# Minibinder variants against a nucleotidyltransferase family protein

The target is a nucleotidyltransferase family protein from Pseudomonadota.

Target sequence: MSSGCGHGRSLVRLLHADPVRWQALQAVRSLQLEDGWIGAGFVRDAVWDHLHGQVVSLPFGDVDVVWFDHEHPGRAADRIHESMLTALMPQLRWSVKNQARMHRRNGDAAYLSVADAIARWPETATAVAVRLDAGGRVEIMAPWGLDDLFDLRLRPTPAFSGDKHPIYRQRVAAKAWLQRYPGLHVE

Starting binder sequence: SEEEADNAASQAMTDEEIEAALREALKRLAAKNPDRPSLAPENLDRNVARGKARFKEVVRAGGKDEPV

Folding the sequences together gives this model.
């Protein structure tokens, strides 16, 4: 029987036991990004793969790195950071996106931080991120908690429960998550 | 569009400007990671070339699986 307190420790153990994801966390920490995190499918798929008894493998799709810096709002800084991460781990497809510039693409008011941006991601299970602090300890950012993620619950965040709900439905269909993760409960 | 303007601004950098920025960033990264073989000085030119190619990729509009 898992509680909300236990899910954080379980996630930390999964990351420690996954050499590729652990190396990715170390690589991102070495960039010293302002408000820098790895999130979305990097975390979600690690948990869902584990809950389905899957063998540890390379992260599926992009490895999504997010940060927040008003001083460098253009794409050039993101592309330089992607190039640095590729030099560290060329086997991963890195995506670096400064959340200070993403609100217009996402149809949102300007974000205040990475935490603010993540809270408005499409699924509660996707709205999670991790990083290593200065002491090498895992920090977890999950504005909607980890319960949906560990309970295999696929549902929209509040931001996608209204006008954006069609985008959530399109994502569920396009991602084919139920084929890879048959234990999911879709809401 | 703003995404098109962002792509155009990235593409406005000359090859020399991109190369200089990548060399500086990669050298700083190597200084922070002295035991990392992929960042050794003999790999700098390869890392710059790879980064330059990646740097010039056009960001795909509307097709991203994540909203990040």
């Amino acid at each position: 029987m898992s509680s909300g307190c236990g899910h954080g420790r379980s996630l930390v153990r999964l990351l420690h036991a996954d050499p590729v994801r652990w190396q990715a966390l170390q690589a991102v920490r070495s960039l010293q990004l302002e408000d820098g995190w790895i999130g979305a499918g990097f975390v979600r798929d690690a948990v869902w793969d584990h809950l389905h008894g899957q063998v540890v493998s390379l992260p599926f799709g992009d490895v999504d790195v997010v940060w927040f810096d008003h001083e460098h709002p253009g794409r050039a800084a993101d592309r330089i950071h992607e190039s640095m991460l590729t030099a560290l781990m060329p086997q991963l497809r890195w995506s670096v996106k400064n959340q200070a510039r993403m609100h217009r693409r996402n149809g949102d008011a300007a974000y205040l931080s990475v935490a603010d941006a993540i809270a408005r991601w499409p699924e509660t299970a996707t709205a999670v991120a991790v990083r290593l602090d200065a002491g090498g300890r895992v920090e977890i950012m999950a504005p909607w908690g980890l319960d949906d993620l560990f309970d295999l619950r696929l549902r929209p965040t509040p931001a996608f429960s209204g006008d954006k709900h069609p985008i959530y439905r399109q994502r569920v269909a396009a991602k084919a998550w139920l084929q890879r993760y048959p234990g999911l409960h879709v809401e | 569009s703003e995404e098109e303007a962002d792509n155009a601004a990235s593409q406005a950098m000359t090859d020399e400007e991109i190369e200089a920025a990548l060399r500086e960033a990669l050298k700083r990264l190597a200084a922070k990671n002295p035991d990392r073989p992929s960042l050794a000085p003999e790999n700098l030119d390869r890392n710059v070339a790879r980064g330059k190619a990646r740097f010039k990729e056009v960001v795909r509009a509307g097709g991203k699986d994540e909203p990040v």

Every structure and binding outcome here is computed, and none is measured.

## Design 1: L to R at position 39

The binder's L39, in a loop, rests against target L88. The R39 mutant is predicted to bind far less avidly than the starting design. It has no reliable modelled pose, plausibly because a charged side chain is a poor partner for leucine.

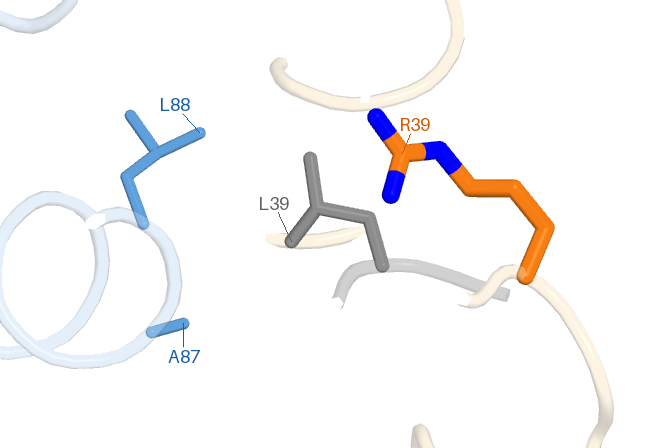
L to R at position 39, overlaid on the earlier pose, with the old side chain gray, the new one orange and target A87 and L88 blue. Only one of the repeated predictions is pictured each time, with dashes for its possible hydrogen bonds; the text goes by what most predictions agree on, which may be fewer bonds.

## Design 2: L to Q at position 22, L to V at position 29

On binder helix 2, L22 grazes target S83, while L29 packs against target S30, M84 and L88. The sequence containing both mutations is expected to bind much more loosely. The binder cannot be placed with confidence. Loss of nonpolar surface is a likely cause, though either mutation could be responsible.

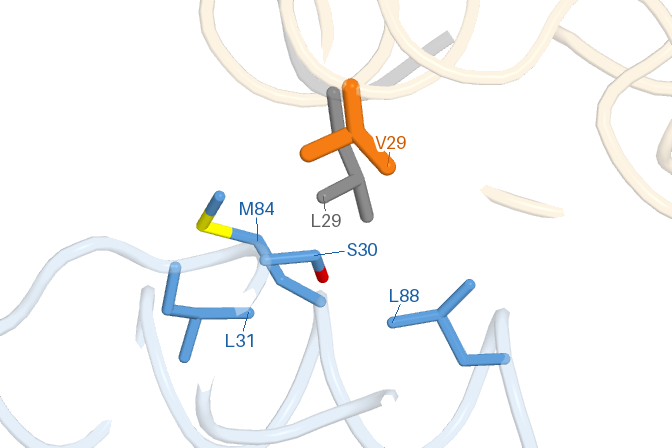
L to V at position 29, overlaid on the earlier pose, near target S30, L31, M84 and L88.

## Design 3: E to I at position 2, G to S at position 51

Binder E2, in helix 1, forms a salt bridge with target R104, and the backbone of G51, in helix 3, hydrogen-bonds to target S83. This variant shows far poorer predicted binding. No dependable pose emerges. Serine may crowd a close approach that glycine allows, but the mutations are not separated.

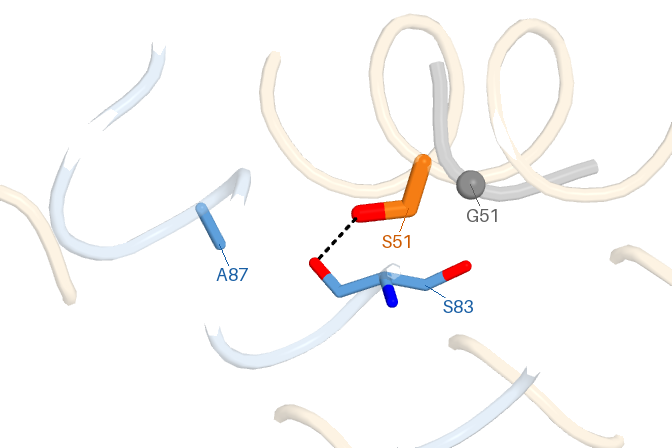
G to S at position 51, near target S83 and A87.

## Design 4: L to Y at position 29

Binder L29 lies against target S30, M84 and L88. The Y29 mutant is predicted to bind far less avidly than the start, still the best design so far. Tyrosine keeps those neighbours, reaches target L31 and hydrogen-bonds to S30, but the pose shifts and helix 3 loses contacts with target R79, E82 and T86. The ring may be too bulky to fit without moving the binder.

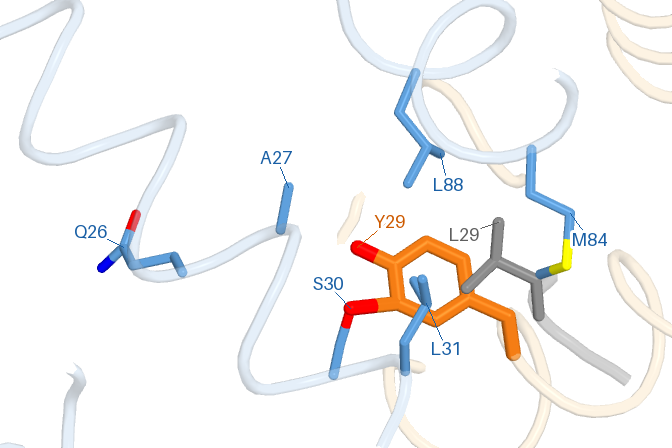
L to Y at position 29, near target S30, L31, M84 and L88.

## Design 5: E to W at position 2

Binder E2 packs against target R104 and pairs with its charge. The sequence containing W2 is computed to bind more tightly, and becomes the best design so far. Tryptophan lies against target R104 and R105, while binder D6 and N7 gain hydrogen bonds to target R75. Aromatic rings pack well against arginine, which may outweigh the lost salt bridge.

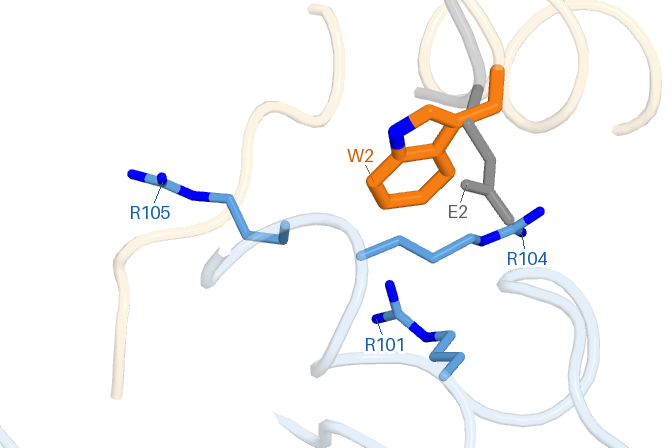
E to W at position 2, near target R101, R104 and R105.

## Design 6: R to H at position 50, E to K at position 66

Binder R50, in helix 3, contacts target A87 and P90 and hydrogen-bonds to the A87 backbone. E66, in the binder's tail, brushes target K97, M102, R105 and R171. The variant shows poorer predicted binding. H50 makes no lasting contact, and K66 sits near the positive target K175. Shorter reach, charge repulsion or both could be the cost.

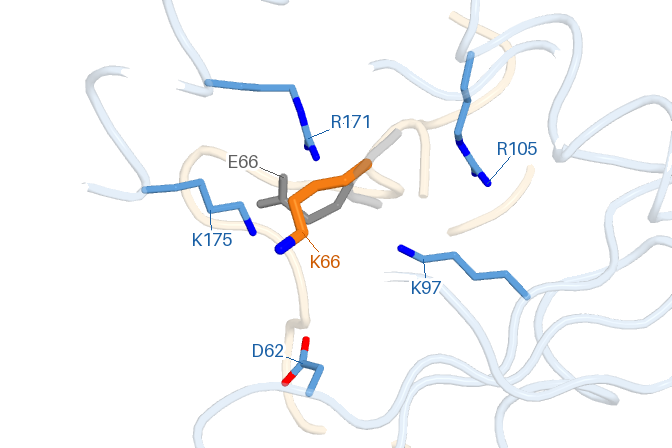
E to K at position 66, near target K97, R105, R171 and K175.

## Design 7: E to Q at position 57

Binder E57, in helix 3, forms a salt bridge with target R93. The Q57 mutant is expected to bind less avidly than the best design so far. Glutamine holds no stable contact. Since it is similar in size but neutral, the charge is probably what matters.

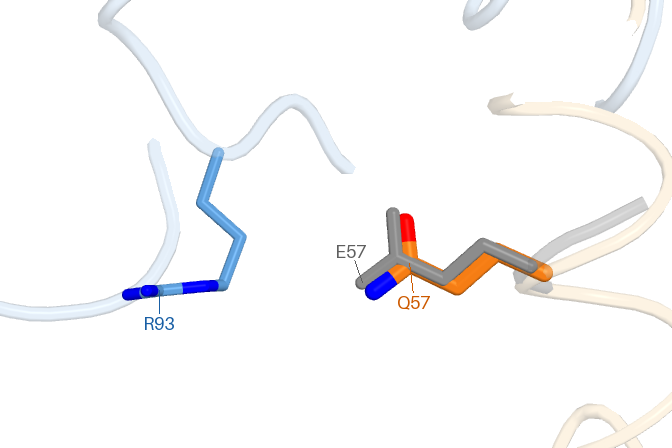
E to Q at position 57, near target R93.

## Design 8: D to P at position 6, K to Y at position 32

Binder D6, in helix 1, touches target G74 and holds R75 through a salt bridge and a hydrogen bond to its backbone. Binder K32, in helix 2, leans on target Q32. The sequence containing both mutations is predicted to bind much more loosely. Y32 packs against target S30 and Q32, but P6 has no steady partner. Proline removes the charge and may distort the helix, though its effect is not isolated.

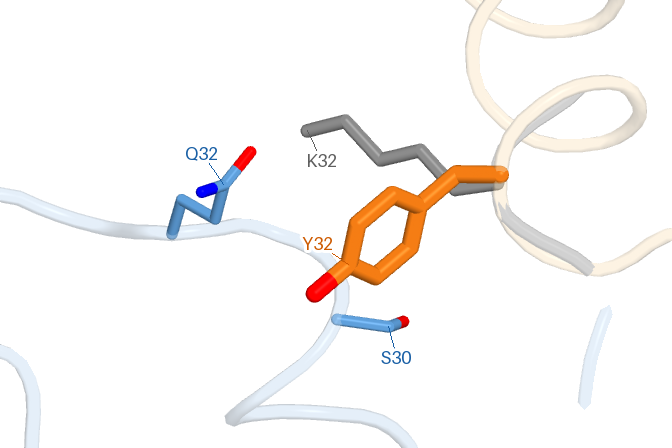
K to Y at position 32, with the old binder overlaid on the new pose, near target S30 and Q32.

## Design 9: K to H at position 32

Here binder K32, which rests on target Q32, changes alone. The variant shows poorer computed binding. Histidine only skims Q32, and binder R50 loses its hydrogen bond to target A87. A long, flexible side chain may suit this spot better than a ring.

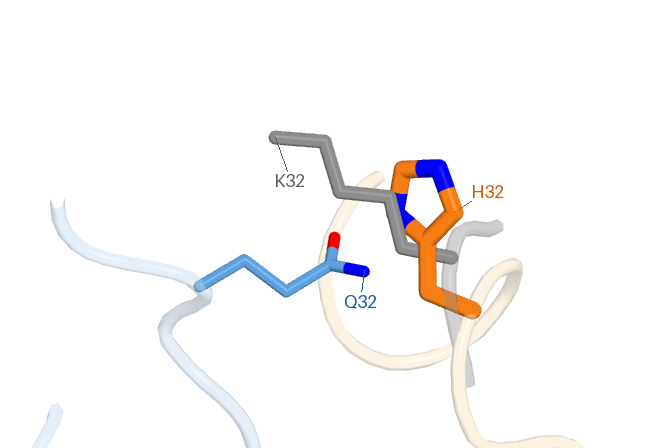
K to H at position 32, near target Q32.

## Design 10: L to V at position 22, A to L at position 25

In binder helix 2, L22 now contacts target I80 and S83, and A25 meets target M84. The double mutant is predicted to bind far less avidly than the best design so far. V22 hardly reaches its partners, while L25 presses on target I80 and M84. Redistributing bulk may spoil the fit, even though both residues stay nonpolar.

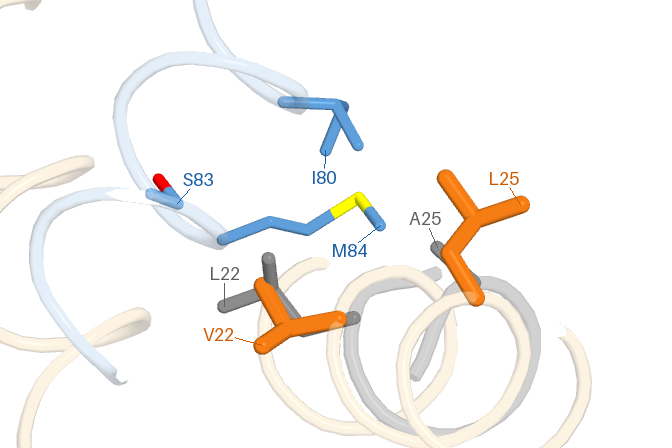
L to V at position 22 and A to L at position 25, near target I80, S83 and M84.

## Design 11: R to N at position 36, V to I at position 68

Binder loop residue R36 touches target S30. The binder's last residue, V68, contacts target A40, W121, P122 and T126, and its backbone hydrogen-bonds to K97. The sequence containing both mutations is expected to bind more tightly, and both are carried forward with W2. N36 has no persistent contact and I68 retains only target W121, so the contacts do not readily explain the gain.

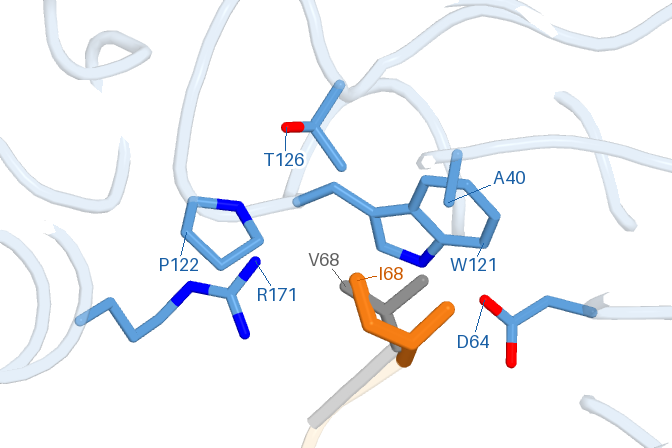
V to I at position 68, near target A40, W121, P122 and T126.

## Design 12: I to P at position 68

Binder I68 rests on target W121. The P68 variant shows essentially unchanged predicted binding, so I68 stays. Proline touches target A40, D64 and W121, and its backbone hydrogen-bonds to R171. Losses elsewhere, including binder D65 against target K97, may offset these additions.

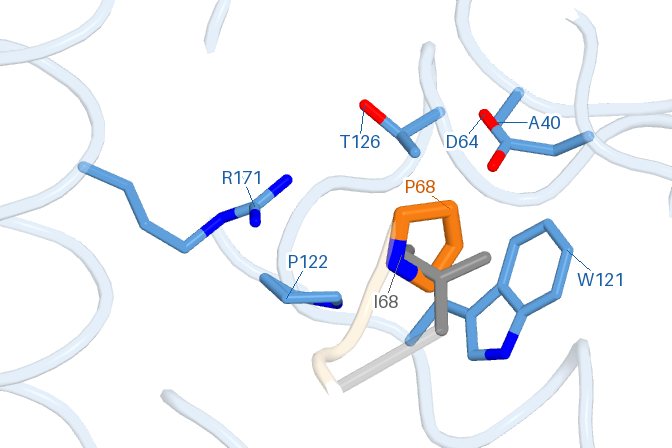
I to P at position 68, near target A40, D64, W121 and R171.

## Design 13: I to V at position 68

Binder I68, against target W121, returns to valine while N36 remains. The mutant is expected to bind about as well as the best design so far, which is retained. V68 contacts target W121 and P122, and its backbone hydrogen-bonds to K97. This points to position 36 as the source of the gain in design 11.

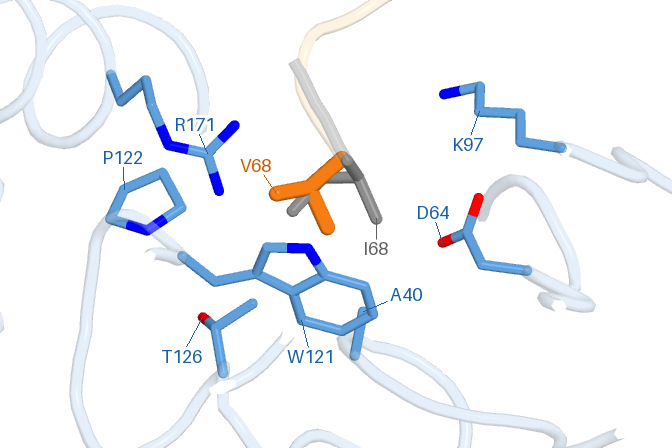
I to V at position 68, near target K97, W121 and P122.

## Design 14: S to L at position 10

Binder S10, in helix 1, hydrogen-bonds to target R79. The sequence containing L10 is predicted to bind more tightly, and becomes the best design so far. Leucine packs against target R75 and A76, and binder D6 gains a salt bridge with R75. Covering alanine and the nonpolar stem of arginine probably repays the lost hydrogen bond.

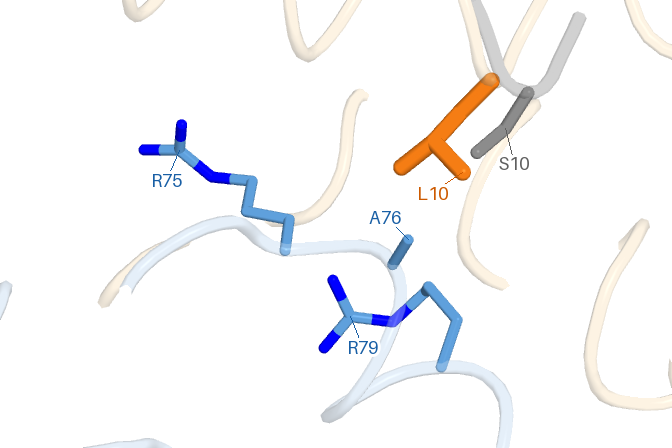
S to L at position 10, near target R75, A76 and R79.

## Design 15: N to F at position 47, F to I at position 55

On binder helix 3, N47 meets target A87, and F55 covers target R79 and I80. The variant shows far poorer modelled binding. F47 still touches A87, but I55 no longer reaches I80, and binder L10 and L22 also lose contacts. Removing the ring at 55 may loosen the packing, although added bulk at 47 could also contribute.

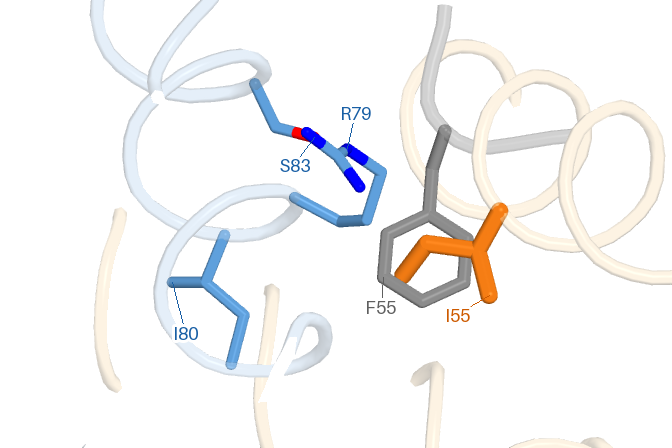
F to I at position 55, near target R79, I80 and S83.

## Design 16: I to V at position 68, alongside L10

Binder I68 now touches target W121 and hydrogen-bonds through its backbone to K97. The V68 mutant is predicted to bind much as the best design so far does, and I68 stays. Valine lies against target A40, W121 and T126, again suggesting a tolerant chain end.

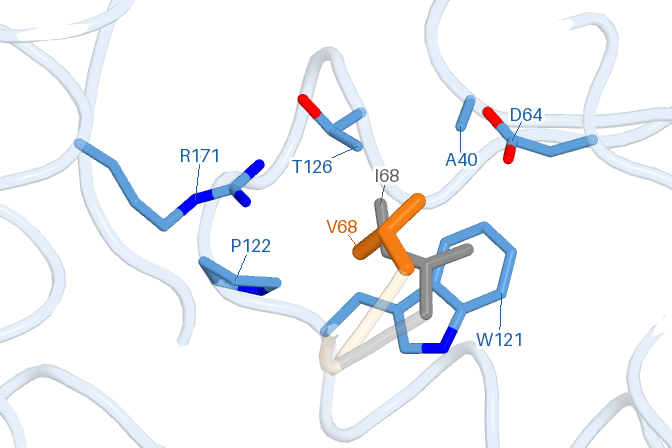
I to V at position 68, near target A40, W121 and T126.

## Design 17: R to L at position 54

Binder R54, in helix 3, packs against target T86 and hydrogen-bonds to the W94 backbone, close to the like-charged target R93. The sequence containing L54 is computed to bind more loosely. Leucine only brushes target R79, S83 and T86. Arginine's reach and hydrogen bond appear to be worth more than relief from repulsion.

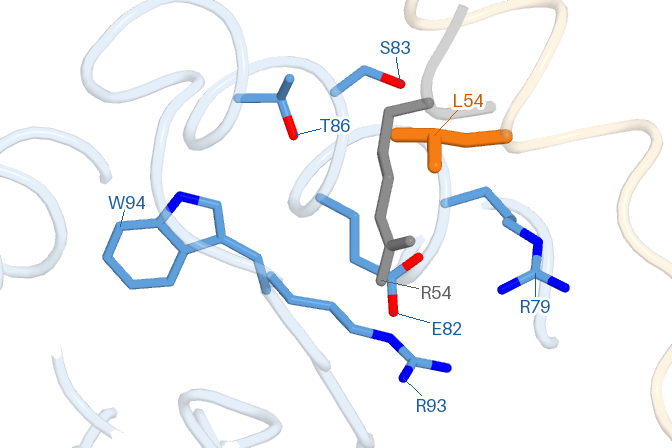
R to L at position 54, near target T86, R93 and W94.

## The resulting binder

Design 14 is the best overall, with far better predicted binding than the start and a confidently modelled interface. It carries E to W at position 2, S to L at position 10, R to N at position 36 and V to I at position 68.

Final binder sequence: SWEEADNAALQAMTDEEIEAALREALKRLAAKNPDNPSLAPENLDRNVARGKARFKEVVRAGGKDEPI

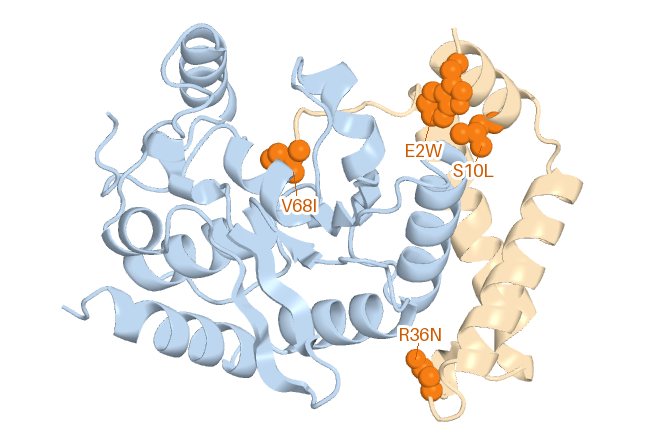
The final complex, with the target pale blue, the binder pale orange and side chains that differ from the start as orange spheres.

## What this target wants from a binder

The predictions favor closely fitted nonpolar side chains over target I80, M84 and L88, supplied by binder L22, A25, L29, L39 and F55, with G51 approaching target S83. Of these binder positions, only 29 and 39 are varied alone, so the others are less certain.

On helix 1, they favor tryptophan at position 2 and leucine at 10, which in the final model cover target P73 through A76. Around the nonpolar patch, they favor acidic side chains at binder position 57 and probably 6, facing target R93 and R75. Long basic side chains at 32, 54 and possibly 50 reach the target backbone. Asparagine appears preferable to arginine at 36, while 68 accepts valine, isoleucine or proline against target W121.

The predictions argue against a positive charge at 39, a bulky tyrosine at 29, neutralizing 57, and shortening 32 or 54. Paired mutations also suggest caution with proline in helix 1, added bulk at 25 or 51, and lysine at 66 near target K175.